The starting design is an antibody Fv modelled against a bacterial sterol-binding protein, with its loops spread over a nonpolar helical patch and the polar rim around it.

Target sequence: MTTAREKMKEIGERLAARSAEASSIGGVFRFDLQGEGGGTFLVNLRDAIGVQEGDGPAACTLRLSTGDFLDLVAGKVSGQELFFGQRLTVEGDMGLALKLQALMDLLR

Starting design: VH: EVQLQESGPSLVKPSQTLSLTCSVTGVSIKKLLNNWIRKFPGNKFEYMGYIYYKGKINYNPSLKSRISFTRDTSKNQFYLKLNSVTTEDTATYYCAIGIPVIWGAGTTVTVSS VL: DVVMTQSPVSLPVSLGDQASISCRSSQSLLHSNGNSFLHWFLQKPGQSPKLLIYKVSNRESGVPDRFSGSGSGTDFTFKISRVEAEDLGVYFCFQQSKSPSTFGGGTKLEIK

Predicted complex (target, then binder):
């Protein structure tokens, strides 16, 4: 029932509240969330801490279903579990991708 | 900045147990693959296996009878034990995280009487 | 075990040359969805390995576009379009498509 837009709004609020921790991760993630209730989102941890809906430049792009994204944020699965299960496609900076779990931890 | 550092003995006698520690800073190891890899003299790498969350462990079958991995996520450390070593276990041992993405500097272990 | 055979073992070059390294697996690395977990690393003297290419053809951040990877199934190729002094070292392919994960034997890129 939760849509990507609803969850990303919540994420943006949490990032703003913890902006120093967010900036210590750094970079810009692009999430391409597939399926019902999905969308494209930029999660900026570099300069303008927050979430923006829509396309744009990112250091690391992550493609996965909206359902898998919600499970990832909830801590039910890990990014590497999804990657080796071929449910998550990564493009770009793999070093930044290692910090995906640190980002998820900020959101809980 | 993410950093990994191996620590342990540089010299081990045959038939003893080799114990190594990987200390990680800059990222939590909890939900990443925690890998051990070694490089023999002559530039031959061997993937030794990984430890992962939910109790998941993968050992290279060639080492399965002698090797064990553990970790302490509260210390952000993971560990290798290799039993009954011989001179053929002389190598540079690396820890790594991810697929692997970031490797430690490596520690050279010589097995000699 | 999947055996990864790299050729050549040693690749002497002049600066500015193109370099090509082959990696062949004893079994297909192709998954049912078309992916292969085949990666390329560089180890320079005195340093730990550095990831250059992941999943056949994806360049890691900070890796110059003169580096490329290609291939499918059992045959994989790594190329440098114009070799520079900083590229010298030993290149390894590494597969995680079949357990246990295995490395190629390495290719030393060196000056003629």
């Amino acid at each position: 029932m939760t849509t990507a837009r609803e969850k990303m709004k919540e994420i943006g609020e949490r990032l703003a509240a913890r902006s120093a921790e967010a900036s210590s991760i750094g970079g810009v993630f692009r999430f391409d969330l597939q399926g019902e209730g999905g969308g494209t989102f930029l999660v900026n941890l570099r300069d303008a801490i927050g979430v923006q809906e829509g396309d744009g430049p990112a250091a690391c792009t992550l493609r996965l279903s909206t359902g898998d994204f919600l499970d990832l944020v909830a801590g039910k699965v890990s990014g590497q579990e999804l990657f080796f299960g071929q449910r998550l496609t990564v493009e770009g900076d793999m070093g930044l991708a290692l910090k995906l779990q640190a980002l998820m931890d900020l959101l809980r | 900045e993410v950093q990994l550092q191996e620590s342990g003995p540089s010299l081990v006698k045959p038939s003893q147990t080799l114990s190594l520690t990987c200390s990680v800073t800059g990222v939590s190891i909890k939900k990443l693959l925690n890998n051990w890899i070694r490089k023999f003299p002559g530039n031959k790498f061997e993937y030794m296996g990984y430890i992962y969350y939910k109790g998941k462990i993968n050992y290279n079958p060639s080492l399965k009878s002698r090797i064990s991995f553990t970790r302490d996520t509260s210390k952000n450390q993971f560990y290798l034990k290799l039993n009954s070593v011989t001179t053929e276990d002389t190598a540079t041992y690396y820890c790594a995280i991810g697929i692997p993405v970031i490797w430690g500097a490596g520690t050279t272990v010589t097995v000699s009487s | 075990d999947v055996v990864m055979t790299q050729s050549p073992v040693s690749l002497p070059v002049s600066l500015g040359d193109q370099a090509s390294i082959s990696c062949r697996s004893s079994q297909s690395l192709l998954h049912s969805n078309g992916n292969s977990f085949l990666h390329w690393f560089l180890q320079k003297p005195g340093q730990s390995p550095k990831l250059l290419i992941y999943k056949v053809s994806n360049r890691e951040s900070g890796v110059p576009d003169r580096f490329s990877g290609s291939g499918s199934g059992t045959d994989f190729t790594f190329k440098i379009s114009r070799v520079e002094a900083e590229d010298l070292g030993v290149y390894f392919c590494f597969q995680q498509s079949k357990s246990p994960s295995t490395f190629g034997g390495g290719t030393k890129l060196e000056i003629k």

The structures and binding effects described here are plausible, but all are computed and none is measured. Numbering runs sequentially along each chain, not by an antibody scheme. Binder residues are marked VH or VL, and unmarked residues belong to the target.

At the centre, VH L32, L33, I99 and V101, together with VL F37, cover F83, F84, M94 and L98. Along the rim, CDR-H2 meets S78 and E81, CDR-L1 hydrogen-bonds to Q86, and CDR-L2 lies against D93. Each mutant is built on the current lead and compared with it, beginning with this design.

The mutant VH K54N with VL F37N ranks far lower. The model cannot place it reliably, so only the old contacts can guide us. VH K54 forms a salt bridge with E81, and VL F37 rests on F83, F84 and Q86. Asparagine offers neither the charge nor the aromatic surface, and either loss could be responsible.

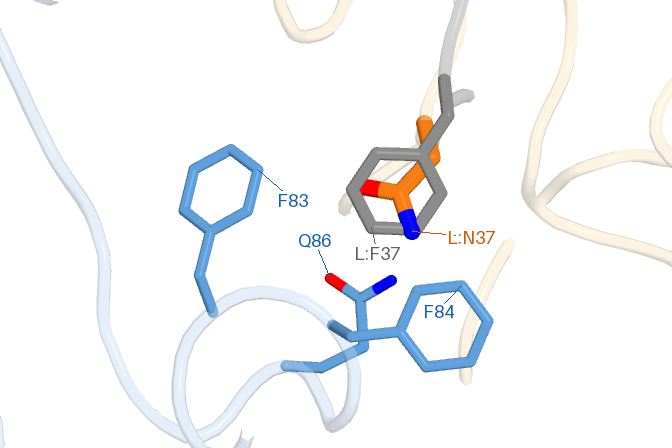
VL F37N beside F83, F84 and Q86, with the old side chain gray, the new one orange and target residues blue. Throughout, dashed lines are the polar contacts of just the one model drawn; the text counts only contacts that most of the models share.

With VH I99V and VL E60L/Q96F, predicted binding is much weaker, and the pose is uncertain. In the lead, VH I99 touches F83, F84 and M94, VL E60 hydrogen-bonds to the backbone of M94 and G95, and VL Q96 meets F84. Leucine cannot make those side-chain bonds, and phenylalanine may crowd F84.

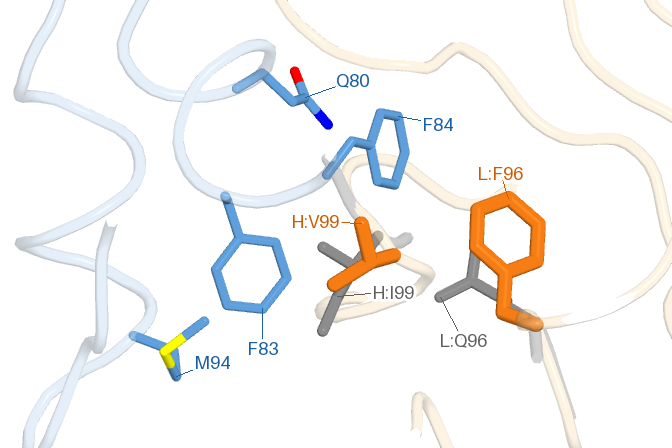
VH I99V and VL Q96F near Q80, F83, F84 and M94.

VH Y53R/I97H with VL K55E is far less likely to bind, by the model, which finds no dependable arrangement. VH Y53 hydrogen-bonds to S78 and E81, while VH I97 and VL K55 lie against L98 and F83. Polar histidine and acidic glutamate may be poor neighbours for these nonpolar groups.

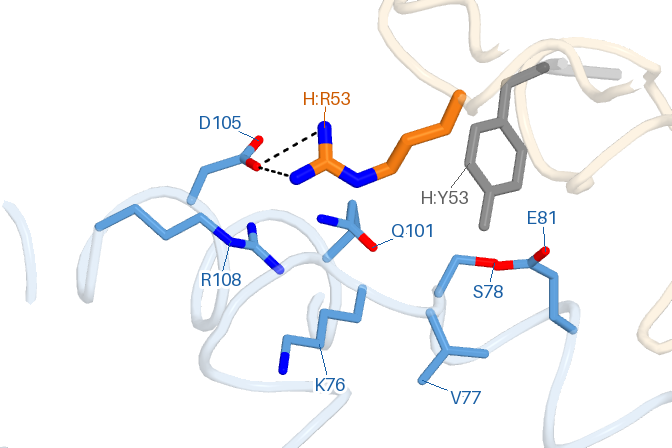
VH Y53R with the surrounding S78, E81, Q101 and R108.

VH K31R/I99V with VL E60Q ranks higher and becomes the current lead. Arginine keeps the lysine's contacts, including a bond to the G75 backbone, and valine still reaches F83 and M94. VL E60 sat close to the equally negative D93, whereas glutamine hydrogen-bonds to it and retains the bond to the M94 backbone. Relief of repulsion is a reasonable explanation, though no substitution is tested alone. Notice that VH I99V appeared earlier in a much weaker combination, so its company matters.

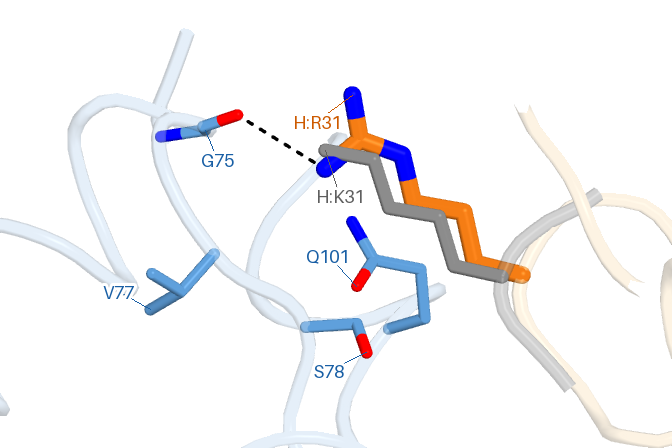
VH K31R next to G75, V77, S78 and Q101.

For VL S61K/Q96W, predicted binding falls steeply. The lead has VL S61 against D93 and VL Q96 against F84. Lysine near aspartate and tryptophan near phenylalanine look attractive on paper, but no reliable pose emerges, perhaps because the larger side chains lack room.

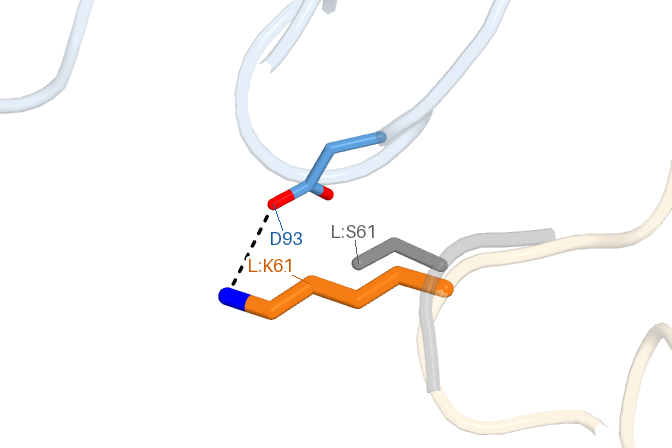
VL S61K beside D93.

VH Y52H/V101I with VL Q60W ranks far below the lead, again without a settled pose. VH Y52 bonds to S78, and VH V101 fits against M94 and L98. Tryptophan at VL 60 probably cannot reproduce the glutamine's bonds to D93 and M94, although the other substitutions may contribute.

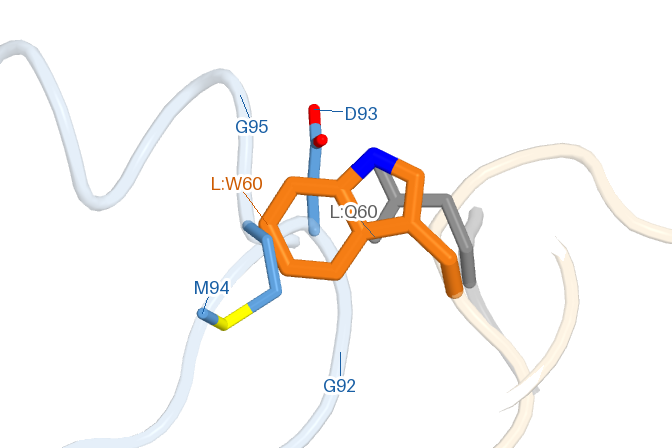
VL Q60W, overlaid on the lead's pose, near G92, D93, M94 and G95.

The model makes VH Y53D/G98R much less likely to bind and leaves its placement unclear. Aspartate would put a negative charge where tyrosine bonds to E81. VH G98 only grazes Q80 and L98, but a glycine with little contact need not have space for an arginine.

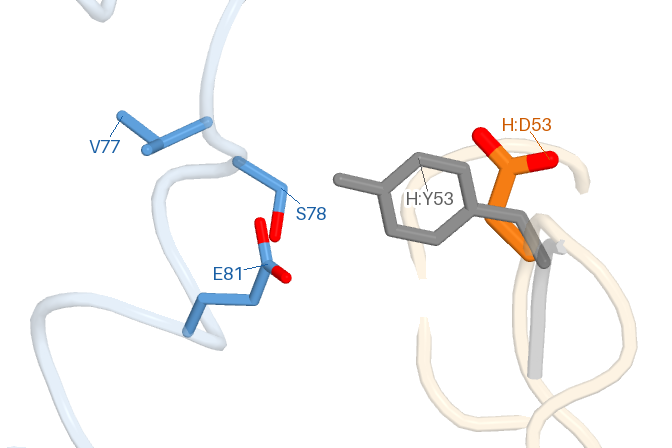
VH Y53D, overlaid on the lead's pose, near V77, S78 and E81.

Predicted binding is stronger for VH I97V with VL H31N/N33K, and this mutant is carried forward. Valine gives up most of the contact with L98. At VL 31, asparagine adds a hydrogen bond to Q86, which histidine only touches in the preceding lead. At VL 33, lysine lies along Q86 and bonds to its backbone, replacing the asparagine's bond. A better fit around Q86 may account for the gain.

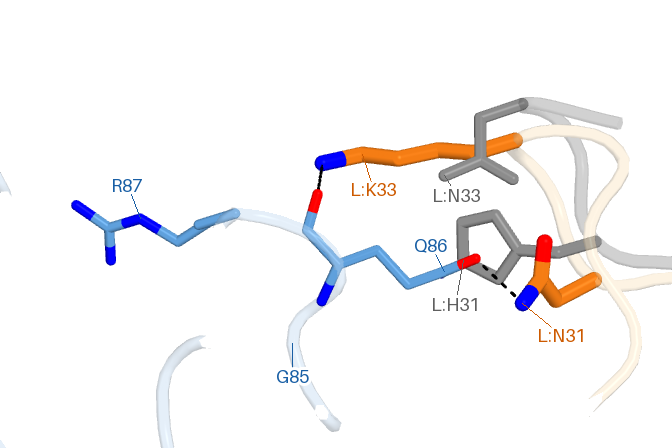
VL H31N/N33K around G85, Q86 and R87.

VH G98Q with VL N35S/Q96S ranks much lower and has no trustworthy pose. It adds bulk near Q80 and L98 while shortening the side chains that bond to Q86 and touch F84. Both crowding and lost contact are possible causes.

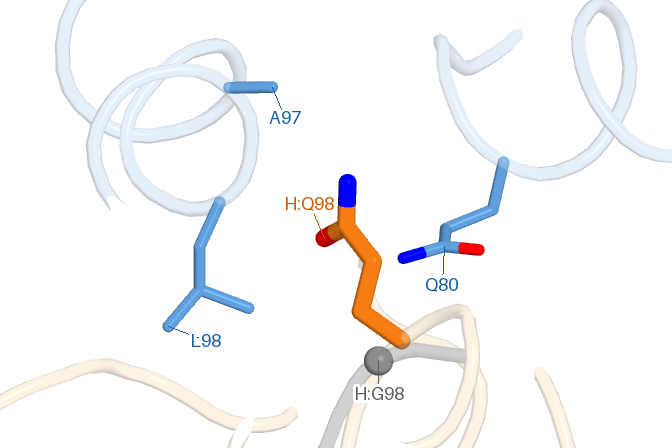
VH G98Q near Q80, A97 and L98.

VH R31H/V97I with VL Q60E has far weaker predicted binding. Isoleucine regains contact with L98, but histidine loses the bond to the G75 backbone, and glutamate again sets a negative charge beside D93. The salt bridge between VH K54 and E81 also disappears. The result is consistent with a preference for a neutral amide at VL 60, without proving it.

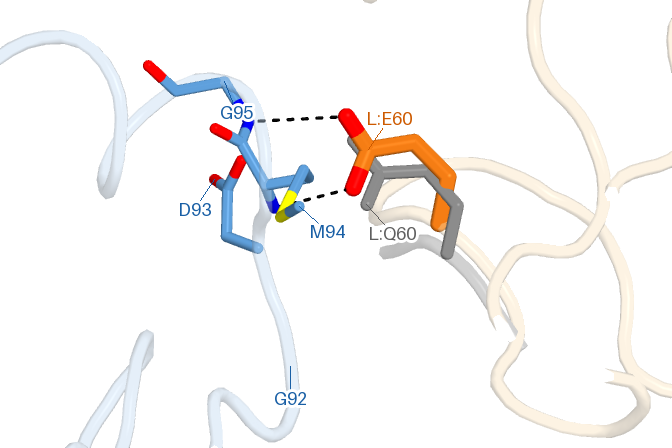
VL Q60E beside G92, D93, M94 and G95.

By the model, VH V99P with VL Y54T is far less likely to bind. Proline touches F83 and F84, as valine does in this lead. Threonine, however, loses the framework tyrosine's bond to the G92 backbone and scarcely reaches M94, making it the more obvious suspect. VL Q60 also loses its bond to D93, and VH K56 replaces VH K54 as the partner of E81.

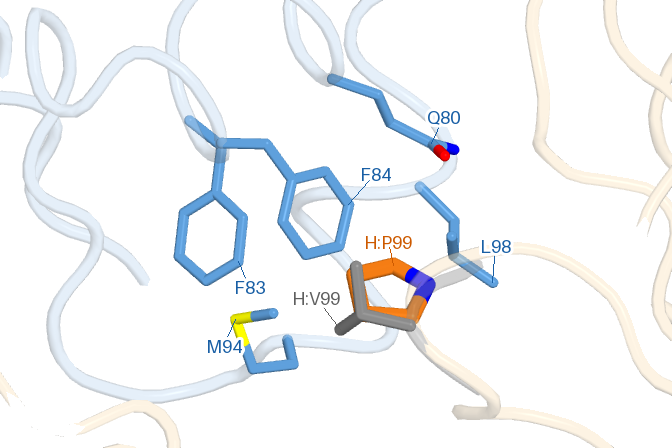
VH V99P among Q80, F83, F84, M94 and L98.

VH Y52I/I102V ranks lower. Isoleucine at VH 52 loses the tyrosine's contacts with S78 and E81 and only brushes Q80, while the shorter valine nearly lets go of L98. The VH K54 salt bridge is lost too, so the cost may arise at more than one site.

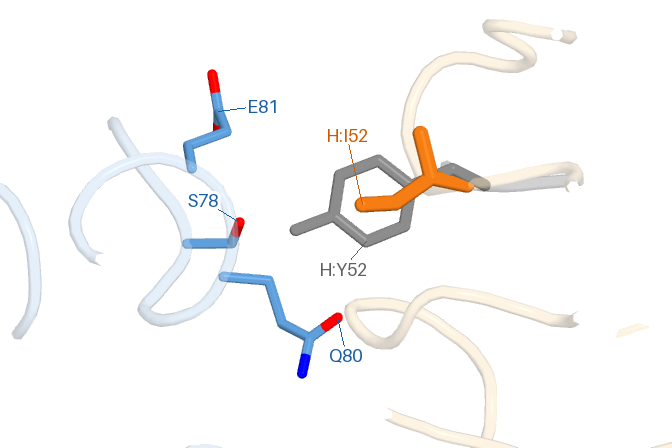
VH Y52I near S78, Q80 and E81.

Predicted binding drops sharply with VH V99Y/V101G and VL Q96Y, for which no pose is convincing. Glycine removes the side chain covering M94 and L98, and both tyrosines add bulk near F84. The nonpolar patch probably requires matching shape as well as hydrophobic surface.

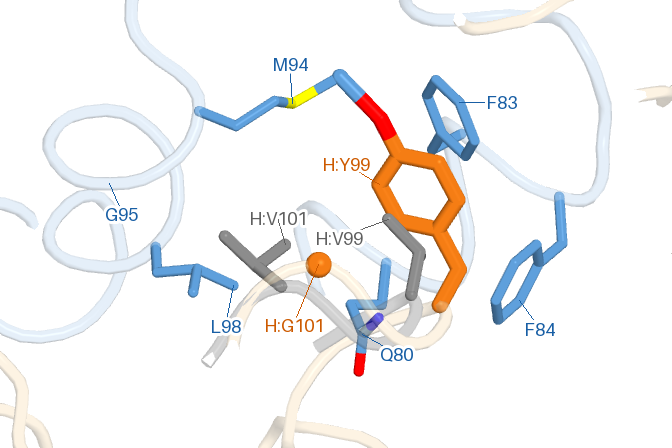
VH V99Y/V101G facing F83, F84, M94 and L98.

VH Y52N with VL N35G is more likely to bind, by the model, and takes over as the current lead. The old side chains bonded to S78 and Q86, respectively, yet neither replacement makes a lasting contact. Neighbouring VH Y53 gains contact with Q80, while losing S78 and its hydrogen bond to E81. These contacts do not explain the improvement, but they suggest that both original side chains are dispensable.

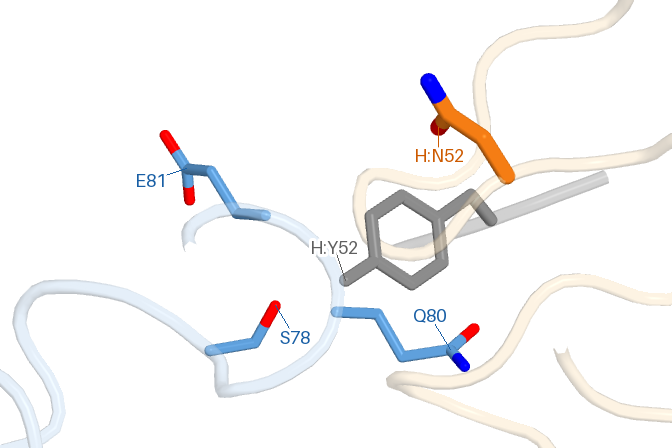
VH Y52N near S78, Q80 and E81.

VL S32T/F37L ranks well below the lead, by a large margin. Serine hardly touched Q86, and threonine makes no consistent contact. Leucine keeps F84 but no longer reaches F83 or Q86, and VL K33 loses its bond to the Q86 backbone. VH R31 leaves S78 and gains a salt bridge with D105, though it also comes close to the positive R108. The lost aromatic coverage is the likeliest cause.

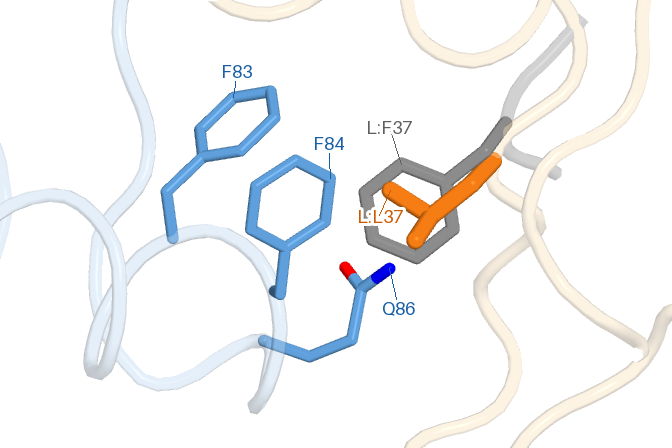
VL F37L against F83, F84 and Q86.

For VH R31S/Y53R, predicted binding is far weaker. Serine keeps Q101 but loses S78. Arginine at VH 53 bonds to S78 rather than pairing with E81, and gives up the tyrosine's contacts with Q80 and E81. VH V99 gains contact with F84, apparently too little to compensate.

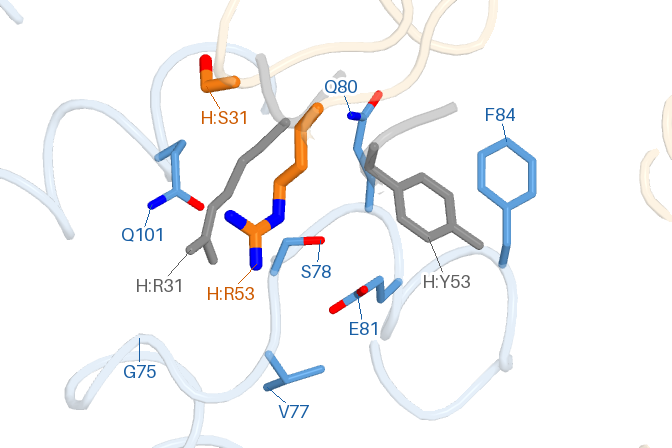
VH R31S/Y53R near S78, Q80, E81 and Q101.

The best design overall carries VH K31R/Y52N/I97V/I99V and VL H31N/N33K/N35G/E60Q. It ranks far higher than the start, and its interface is modelled with confidence.

Final design: VH: EVQLQESGPSLVKPSQTLSLTCSVTGVSIKRLLNNWIRKFPGNKFEYMGYINYKGKINYNPSLKSRISFTRDTSKNQFYLKLNSVTTEDTATYYCAVGVPVIWGAGTTVTVSS VL: DVVMTQSPVSLPVSLGDQASISCRSSQSLLNSKGGSFLHWFLQKPGQSPKLLIYKVSNRQSGVPDRFSGSGSGTDFTFKISRVEAEDLGVYFCFQQSKSPSTFGGGTKLEIK

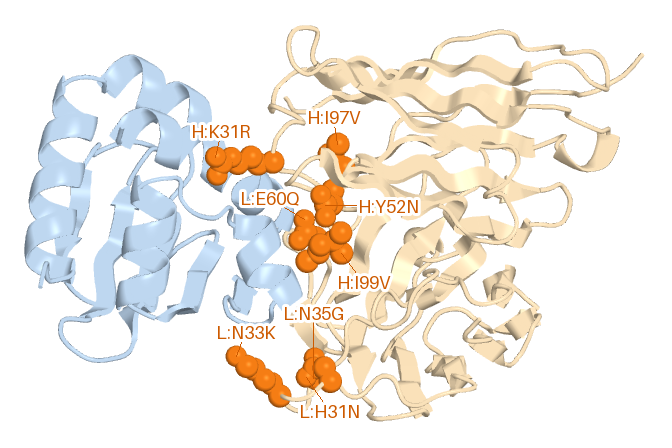
The final complex, with the target pale blue, the binder pale orange and side chains that differ from the start shown as orange spheres.

Because substitutions were always combined, preferences at single positions remain inferences. For the patch of F83, F84, M94 and L98, the predictions favor aliphatic side chains at VH 32, 33, 99, 101 and 102, flanked by aromatic VL F37 and Y54. Around the rim they favor a long basic residue at VH 31, tyrosine at VH 53, and lysine at VH 54 to pair with E81. Q86 is well served by VL N31 and K33, and D93 by neutral VL Q60, while VH 52 and VL 35 can be small.

The predictions argue against placing acids beside D93 or E81, shrinking the flanking aromatics, or replacing VH G98 or VL Q96. Above all, they favor keeping the nonpolar centre closely fitted, without added bulk, and matching the rim with compatible charges and hydrogen bonds.